Changing a minibinder against a CARDB domain-containing protein

The target is a CARDB domain-containing protein: MLLSTFELLVKPQLPPGLPNVPPEFENLSRTVIQGYFLTLANTINSDVLVSLVFTAVTPELDLDKTITFLDTGGDNIIGDLSPFNPNKKRFTIPINANDTVLFILQPDIIRNNGELINEKNFEVRGYVEIFVSALSNLPEVTLLVTPEHRGTFFKDLTANPPQLDQIAYSLPTATGSSLFKLESSPL

The starting binder is: GIVKKKIYRLNDVVITLELDDKGVTTIVIKVGSFNELRMKYSEAQRGLAIIKSRAIINEAEEELQARRKTKKERENLRFIRDFFKELLKNLLKS

Backbone model:
């Protein structure tokens, strides 16, 4: 089932080297770090396994440059998407009965001494699908799902103190509602 | 009543396989206190059990490709995958 779009960024708001940019406009350009944040509430009285599939084509989602977190009470379990084809990557989320988790997919900004922060040319965008995992034997799963982007903007991280701005905004779901009813083939 | 019961354990994974006197197989998988995976089938549902077993194996193999899984998570996934590989082999024997 289609869920939402997603977009991950570590790049300037104004691309470098654009022709005819007035010099004063360069002062408006900050670097954005943006991640995809998904709240998933399992509303049924059974534990569930839910799979997310991320599709990105141009460019493809580079697993070396991304990281996942799963948070169910502040524990922030680090993970990664499963690499099964160039365009589609998977993550399976365990959610206890009646419980709520936060899933995060974001740029791996600390990798290789801040490679993404230094290069400022990382972007990927695509769409997300959600379904019941084959490892779960439930005929129907009912979830409340809230997709968000959250980002940090900066001009110069070496400043003392660095000036940081932050934004969080929710994304429309493919259904227009946070309510997702997922079906699987039970045995 | 239950005519056969087997229990398989690795780490915090418990797989219980039961066969009743009507030929119905029930498989229950727990991981710690989380997630009761159940598969229940009669002889008439053998084809569906084959399809489900293949789906479980394929998904476990995809999940094993994730680079940041812990050693325990990998062991648990392999244990579950290997159980269903053996089950699939037995389901295909008739």
């Amino acid at each position: 089932m289609l869920l939402s779009t997603f977009e991950l960024l570590v790049k300037p708001q104004l691309p470098p080297g654009l022709p005819n940019v007035p010099p004063e406009f360069e002062n408006l350009s900050r670097t954005v770090i943006q991640g995809y944040f998904l709240t998933l509430a399992n509303t049924i009285n059974s534990d569930v396994l839910v799979s997310l599939v991320f599709t990105a084509v141009t460019p493809e989602l580079d697993l070396d440059k991304t990281i996942t977190f799963l948070d169910t009470g502040g524990d922030n379990i680090i993970g990664d998407l499963s690499p099964f084809n160039p365009n589609k990557k998977r993550f399976t989320i365990p959610i206890n009965a009646n419980d709520t988790v936060l899933f995060i997919l974001q740029p791996d900004i600390i990798r290789n001494n801040g490679e993404l922060i230094n290069e400022k040319n990382f972007e990927v965008r695509g769409y997300v699908e959600i379904f019941v995992s084959a490892l779960s034997n439930l005929p129907e799963v009912t979830l409340l799902v809230t997709p968000e982007h959250r980002g940090t903007f900066f001009k110069d991280l070496t400043a003392n103190p660095p000036q940081l701005d932050q934004i969080a905004y929710s994304l429309p779901t493919a259904t227009g509602s946070s309510l997702f009813k997922l079906e699987s083939s039970p045995l | 009543g239950i005519v056969k019961k087997k229990i398989y354990r690795l780490n915090d994974v418990v797989i219980t396989l039961e066969l009743d006197d009507k030929g119905v197989t029930t498989i229950v998988i727990k991981v710690g206190s989380f997630n009761e995976l159940r598969m229940k089938y009669s002889e008439a549902q053998r084809g569906l059990a084959i399809i489900k077993s293949r789906a479980i194996i394929n998904e476990a193999e995809e999940e094993l490709q994730a680079r940041r899984k812990t050693k325990k998570e990998r062991e648990n996934l392999r244990f579950i995958r290997d159980f269903f590989k053996e089950l699939l082999k037995n389901l295909l024997k008739s």

All structures and binding outcomes here come from a model's predictions for each variant, and none is measured.

Step 1. The binder takes two changes, glutamate 62 to histidine in helix 1 and alanine 66 to threonine in the following loop. Glu62 forms a salt bridge with target Arg90 and lies against Phe84, while Ala66 grazes target Asp80 through Pro83. This binder is a weaker predicted hit than the starting design, which remains the running best. The model cannot place it reliably. Losing the salt bridge or crowding the loop could be responsible.

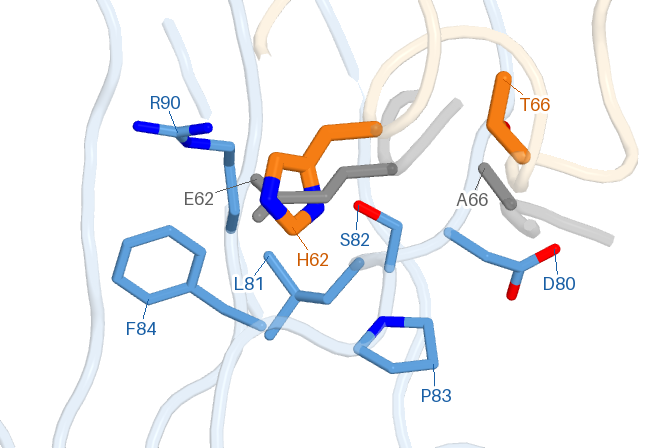
Glutamate 62 to histidine and alanine 66 to threonine, with old side chains in gray, new ones in orange, and target residues including Asp80, Phe84 and Arg90 in blue. Only one of the repeated predictions is pictured each time, with dashes for its possible hydrogen bonds; the description keeps to bonds found in a majority of the models.

Step 2. Leucine 37 to methionine, in strand 4, comes with alanine 66 to leucine. Leu37 rests against target Leu135, Ser136 and Asn137, and Ala66 sits near target Leu81. The pair yields a far looser predicted binder, with no dependable binding position, and is dropped. A larger residue at 66 again accompanies a loss, though the methionine may contribute.

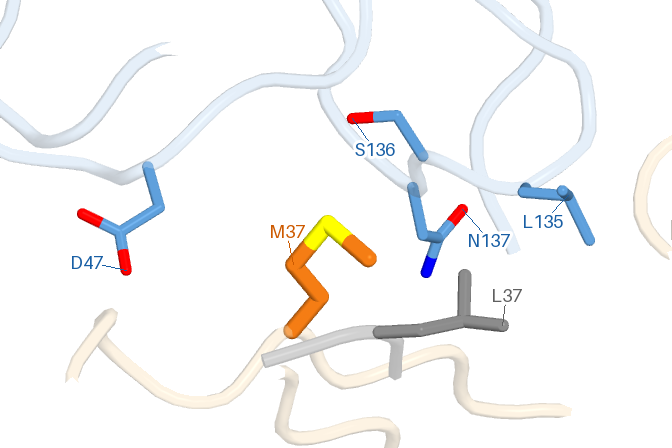
Leucine 37 to methionine, overlaid on the earlier pose beside target Leu135, Ser136 and Asn137.

Step 3. Next are glutamate 59 to valine, in helix 1, and alanine 66 to arginine. Glu59 pairs with target Arg90 and hydrogen bonds to Ser133 and the Ala134 backbone, whereas Ala66 makes only glancing contact. All told, the variant is expected to bind more weakly and is set aside. Its placement is uncertain. Valine cannot supply those polar bonds, but its effect is inseparable from the arginine's.

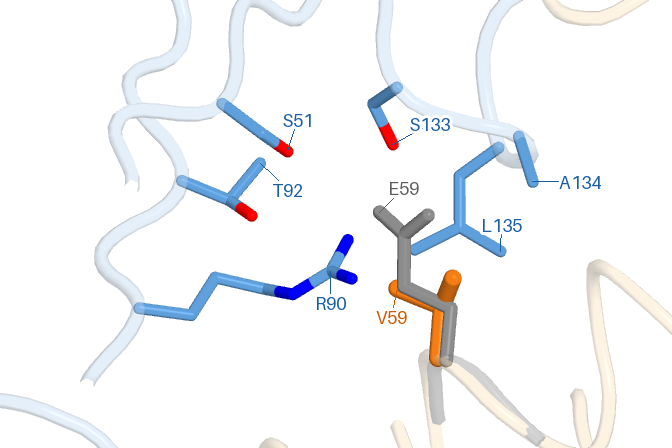
Glutamate 59 to valine, overlaid on the earlier pose near target Arg90, Ser133 and Ala134.

Step 4. Isoleucine 56 to valine is paired with arginine 68 to phenylalanine. Ile56, in helix 1, contacts target Ala134 and Leu135. Arg68, in the loop, forms salt bridges with target Asp80 and Asp108 and hydrogen bonds to the backbone of Thr66 and Gly79. Here the changes lower predicted binding and are not kept. No reliable complex emerges, but removing a positive charge from an acidic patch seems more disruptive than trimming a methyl group.

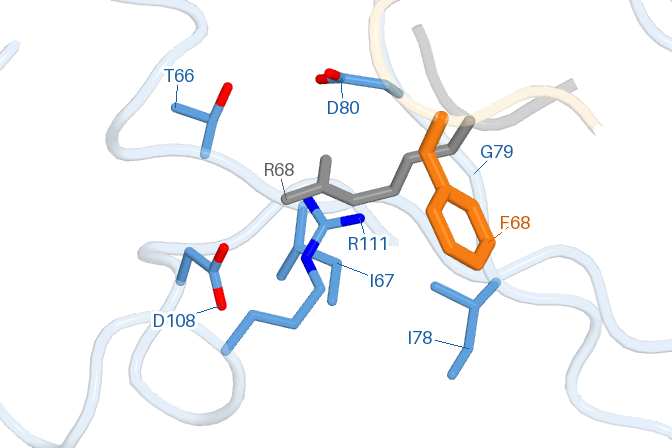
Arginine 68 to phenylalanine among target Thr66, Gly79, Asp80 and Asp108.

Step 5. Arginine 68 to tyrosine, alone, replaces the same partner of target Asp80 and Asp108. The change appears strongly detrimental to modelled binding, so arginine stays. The model settles on no trustworthy arrangement. Presumably a neutral ring, even with a hydroxyl, cannot stand in for a charged guanidinium group.

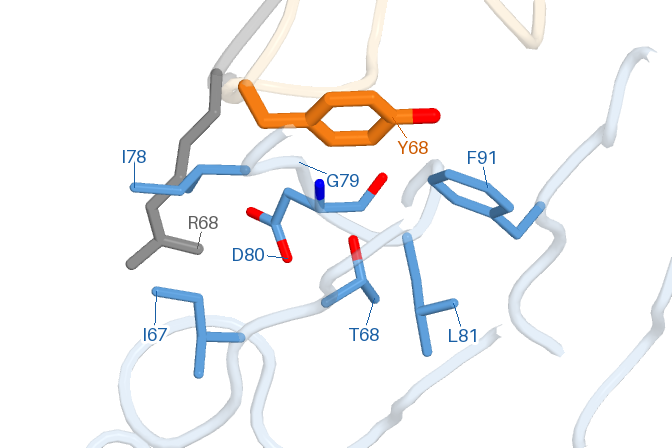
Arginine 68 to tyrosine, overlaid on the earlier pose by target Ile67, Gly79 and Asp80.

Step 6. Alanine 60 to leucine alters a helix 1 residue with no consistent target contact. Applied to this binder, it is predicted to be beneficial and gives the new running best. Leu60 just brushes target Leu135. Binder Phe34 gains contact with target Val48, while binder Leu37 and Arg67 lose packing against target Asn137 and Leu63, respectively. These small shifts do not clearly explain the gain, and leucine may instead steady the binder's own fold.

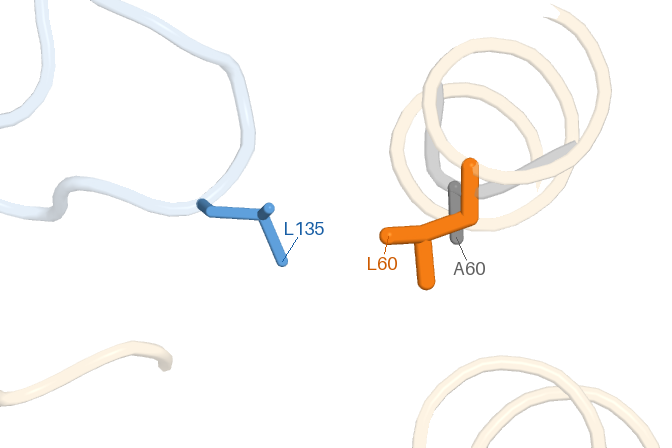
Alanine 60 to leucine beside target Leu135.

Step 7. Glutamate 63 to tyrosine replaces a helix 1 residue that hydrogen bonds to target Thr92. The resulting binder is a weaker predicted hit than the running best, so Glu63 stays. Tyrosine keeps the bond and adds packing against target Thr92 and Leu135, but binder Phe34 loses target Asp47, Val48 and Leu49, and binder Arg68 approaches the like-charged target Arg111. The ring may gain its local contacts at the expense of the wider fit.

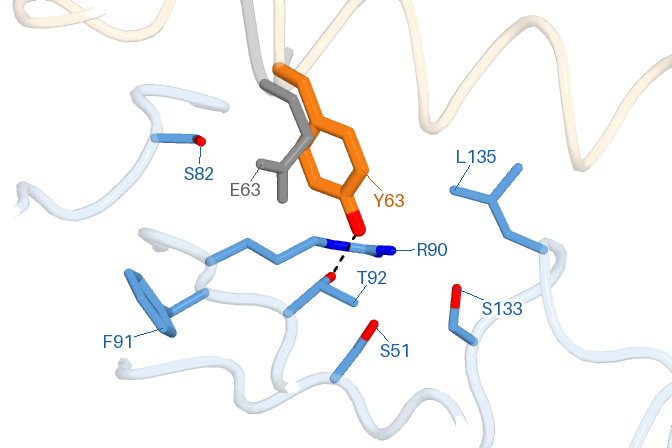
Glutamate 63 to tyrosine near target Arg90, Thr92 and Leu135.

Step 8. Glutamate 36 to leucine changes a strand 4 residue that skims target Leu49, Leu135 and Ser136. It yields a tighter predicted binder and is carried forward with Leu60. Leu36 nestles against both target leucines, and binder Leu37 and Arg67 regain their earlier packing, although binder Phe34 loses target Val48 and Leu49. This nonpolar patch probably suits a hydrocarbon better than a carboxylate, which is costly to take out of water.

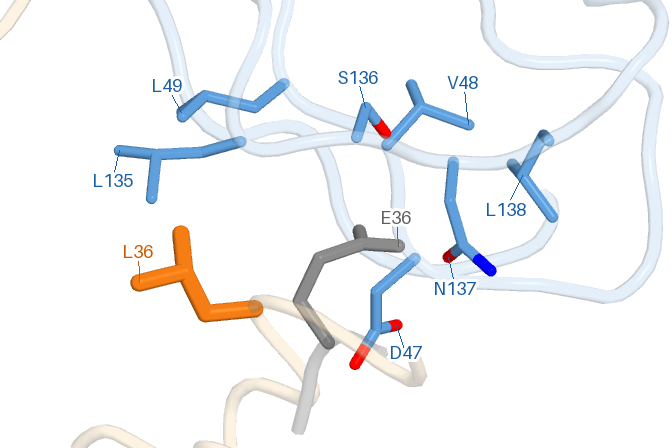
Glutamate 36 to leucine with target Leu49, Leu135 and Ser136.

Step 9. Alanine 49 to glutamine lengthens a helix 1 residue in faint contact with target Leu187. All told, the variant is predicted to bind about as well as the running best, which keeps its alanine. Gln49 leans on target Leu187, but binder Tyr41 loses that contact and binder Lys52 loses a hydrogen bond to the backbone of target Ser136. The gains and losses plausibly cancel.

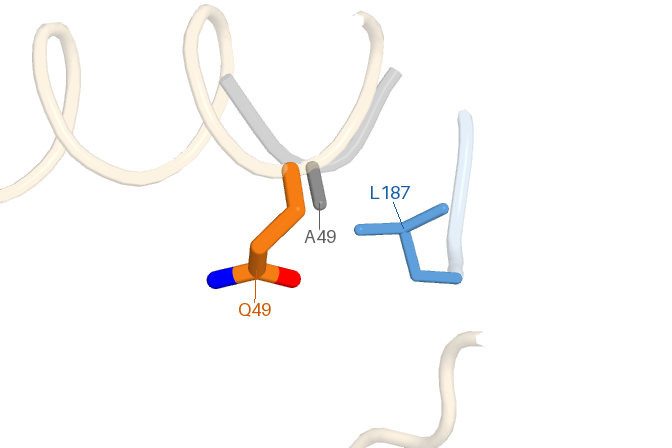
Alanine 49 to glutamine beside target Leu187.

Step 10. Arginine 38 to histidine comes with arginine 68 to threonine. Arg38, in strand 4, bonds through its backbone to target Asn137, while Arg68 reaches target Asp108 and the backbone of Thr66 and Gly79. Here the pair lowers computed binding and is discarded. His38 preserves the backbone bond, but Thr68 retains only packing against target Gly79 and Asp80. The lost polar contacts make position 68 the likelier cause.

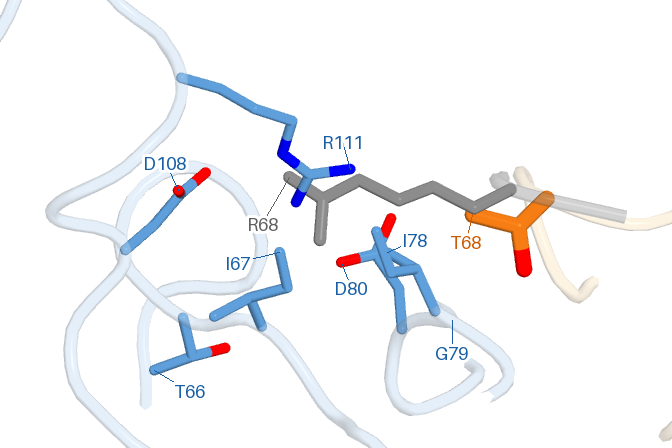
Arginine 68 to threonine near target Thr66, Gly79, Asp80 and Asp108.

Step 11. Asparagine 35 to threonine alters a strand 4 residue that lies against target Asp47 and hydrogen bonds to it through both backbone and side chain. The change appears severely detrimental in the prediction, and Asn35 stays. Only the backbone bond survives, and binder Arg67 loses its bonds to target Leu63 and Asp80. The shorter, branched threonine probably cannot reach where the amide does.

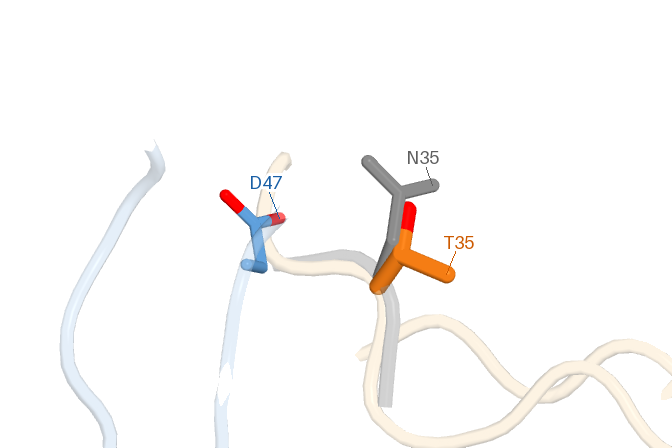
Asparagine 35 to threonine beside target Asp47.

Step 12. Helix 1 takes leucine 48 to lysine and glutamate 62 to valine. Leu48 touches target Leu187, and Glu62 meets target Phe84 and pairs with Arg90. Together the changes are predicted to be beneficial, and both join the running best. Lys48 keeps the Leu187 contact, while Val62 fits against target Phe84 and Arg90 and bonds through its backbone to Ser82. Binder Phe34 also recovers target Leu49. Compact packing may compensate for the salt bridge, but neither change can be credited alone.

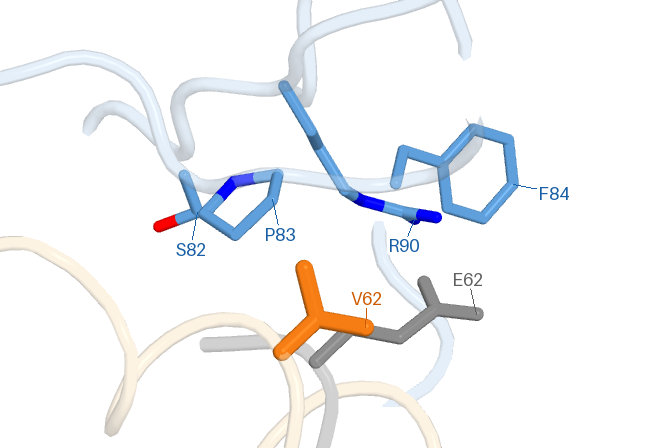
Glutamate 62 to valine with target Ser82, Phe84 and Arg90.

Step 13. Phenylalanine 34 to asparagine removes a strand 4 ring seated against target Asp47, Leu49, Pro94, Ile95 and Asn96. This binder is a far weaker predicted hit than the running best and is dropped. Asn34 finds no lasting contact, and its neighbor Asn35 loses its whole hold on target Asp47. The ring likely both covers this surface and positions the strand for hydrogen bonding.

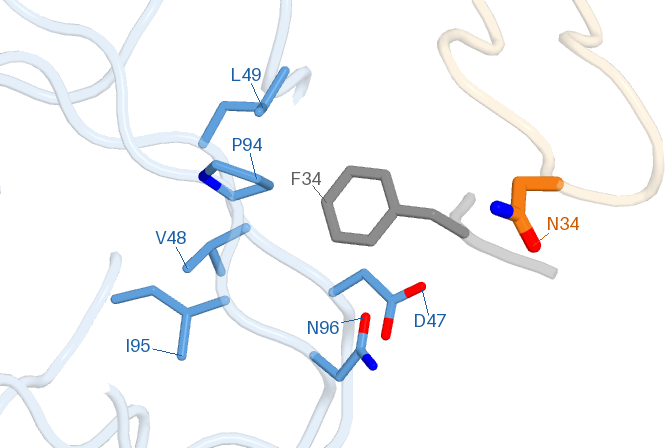
Phenylalanine 34 to asparagine among target Asp47, Leu49, Pro94 and Ile95.

Step 14. Arginine 68 to tyrosine returns on the current running best, where Arg68 pairs with target Asp80 and Asp108 and bonds to the Thr66 backbone. It yields a looser predicted binder, so arginine remains. Tyr68 lies against target Asp80 and Arg111 with no salt bridges or hydrogen bonds, which suggests that packing alone is insufficient here.

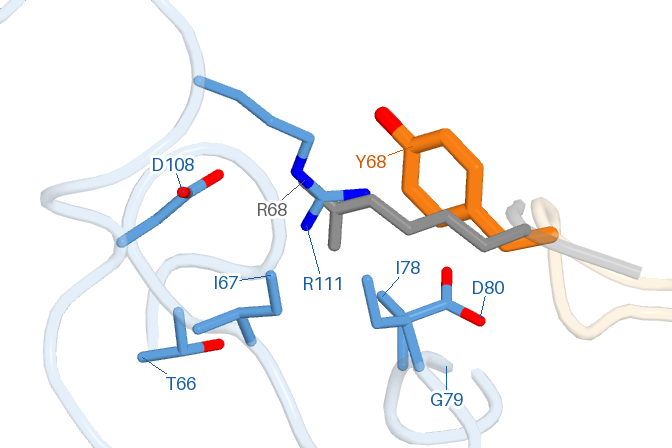
Arginine 68 to tyrosine near target Asp80, Asp108 and Arg111.

Step 15. Alanine 66 to glycine strips the methyl from a loop residue lightly touching target Asp80, Leu81 and Ser82. All told, the variant is expected to bind more weakly, and alanine is retained. Gly66 skims target Ser82 and Pro83, and the backbone of binder Arg68 loses its hydrogen bond to target Asp80. Glycine's flexibility may loosen the loop that presents the arginine.

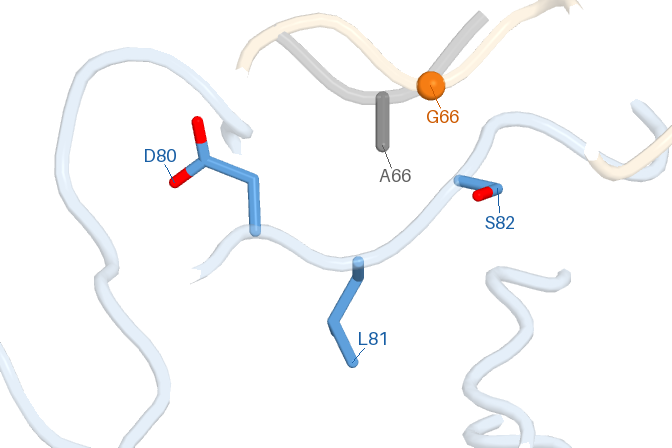
Alanine 66 to glycine beside target Asp80, Leu81 and Ser82.

Step 16. Arginine 38 to leucine changes the residue whose backbone bonds to target Asn137. Here the change keeps predicted binding roughly steady and is not adopted. The bond persists, as it did with histidine, so this side chain probably matters little. Binder Arg67 loses the same bonds as in step 11 without evident cost, which points to the missing asparagine as the main problem there.

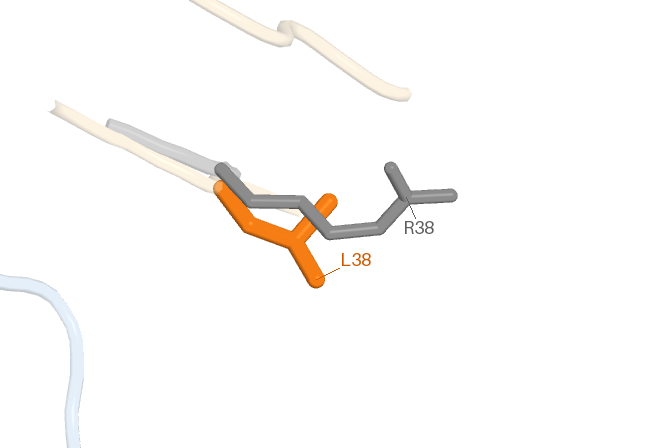
Arginine 38 to leucine, with no target residue near enough to draw.

Step 17. Asparagine 35 to tyrosine is combined with valine 62 to alanine. Asn35 engages target Asp47, and Val62 rests against target Phe84 and Arg90. The pair appears strongly detrimental to modelled binding and is discarded. Both positions keep their backbone hydrogen bonds but lose their side-chain contacts. Step 11 makes the change at 35 a likely contributor, and the lost valine packing may add to it.

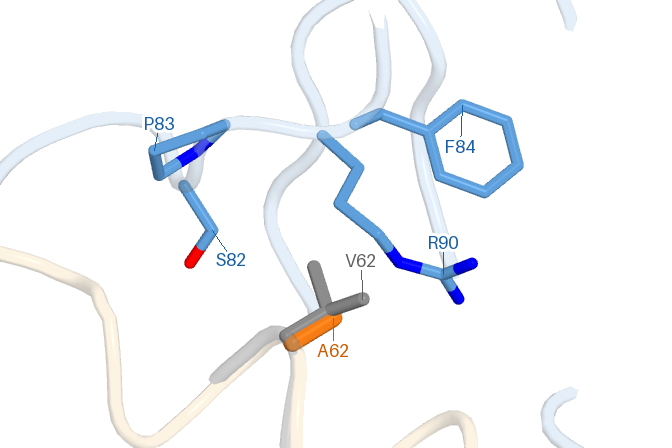
Valine 62 to alanine with target Ser82, Phe84 and Arg90.

The best design overall comes from step 12 and carries glutamate 36 to leucine, leucine 48 to lysine, alanine 60 to leucine and glutamate 62 to valine. It is predicted to bind far better than the start, with a confidently modelled interface.

Its sequence is: GIVKKKIYRLNDVVITLELDDKGVTTIVIKVGSFNLLRMKYSEAQRGKAIIKSRAIINELEVELQARRKTKKERENLRFIRDFFKELLKNLLKS

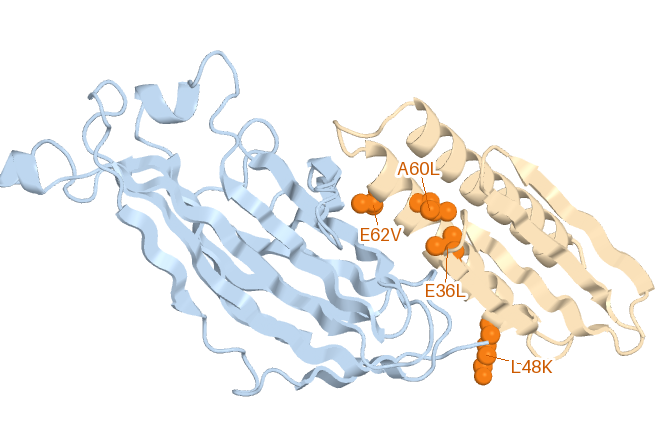
The whole final complex, with the target in pale blue, the binder in pale orange and the changed side chains as orange spheres.

Along binder strand 4, the predictions favor phenylalanine at 34 over the target surface around Pro94, asparagine at 35 against target Asp47, and a nonpolar leucine at 36 by target Leu49. Position 38 binds through its backbone and tolerates leucine. In the binder's loop, they favor arginine at 68, whose length and charge suit target Asp80 and Asp108, with alanine at 66.

In helix 1, they favor leucine at 60, glutamate over tyrosine at 63, and valine at 62 together with lysine at 48. Binder Lys52, Ile56 and Glu59 line the target stretch from Ser133 to Asn137, though none is tested alone. The changes to avoid, by these predictions, are a small polar residue at 34, loss of the amide at 35, a neutral residue at 68 and glycine at 66. Larger residues at 66 are also suspect, but are seen only alongside other changes.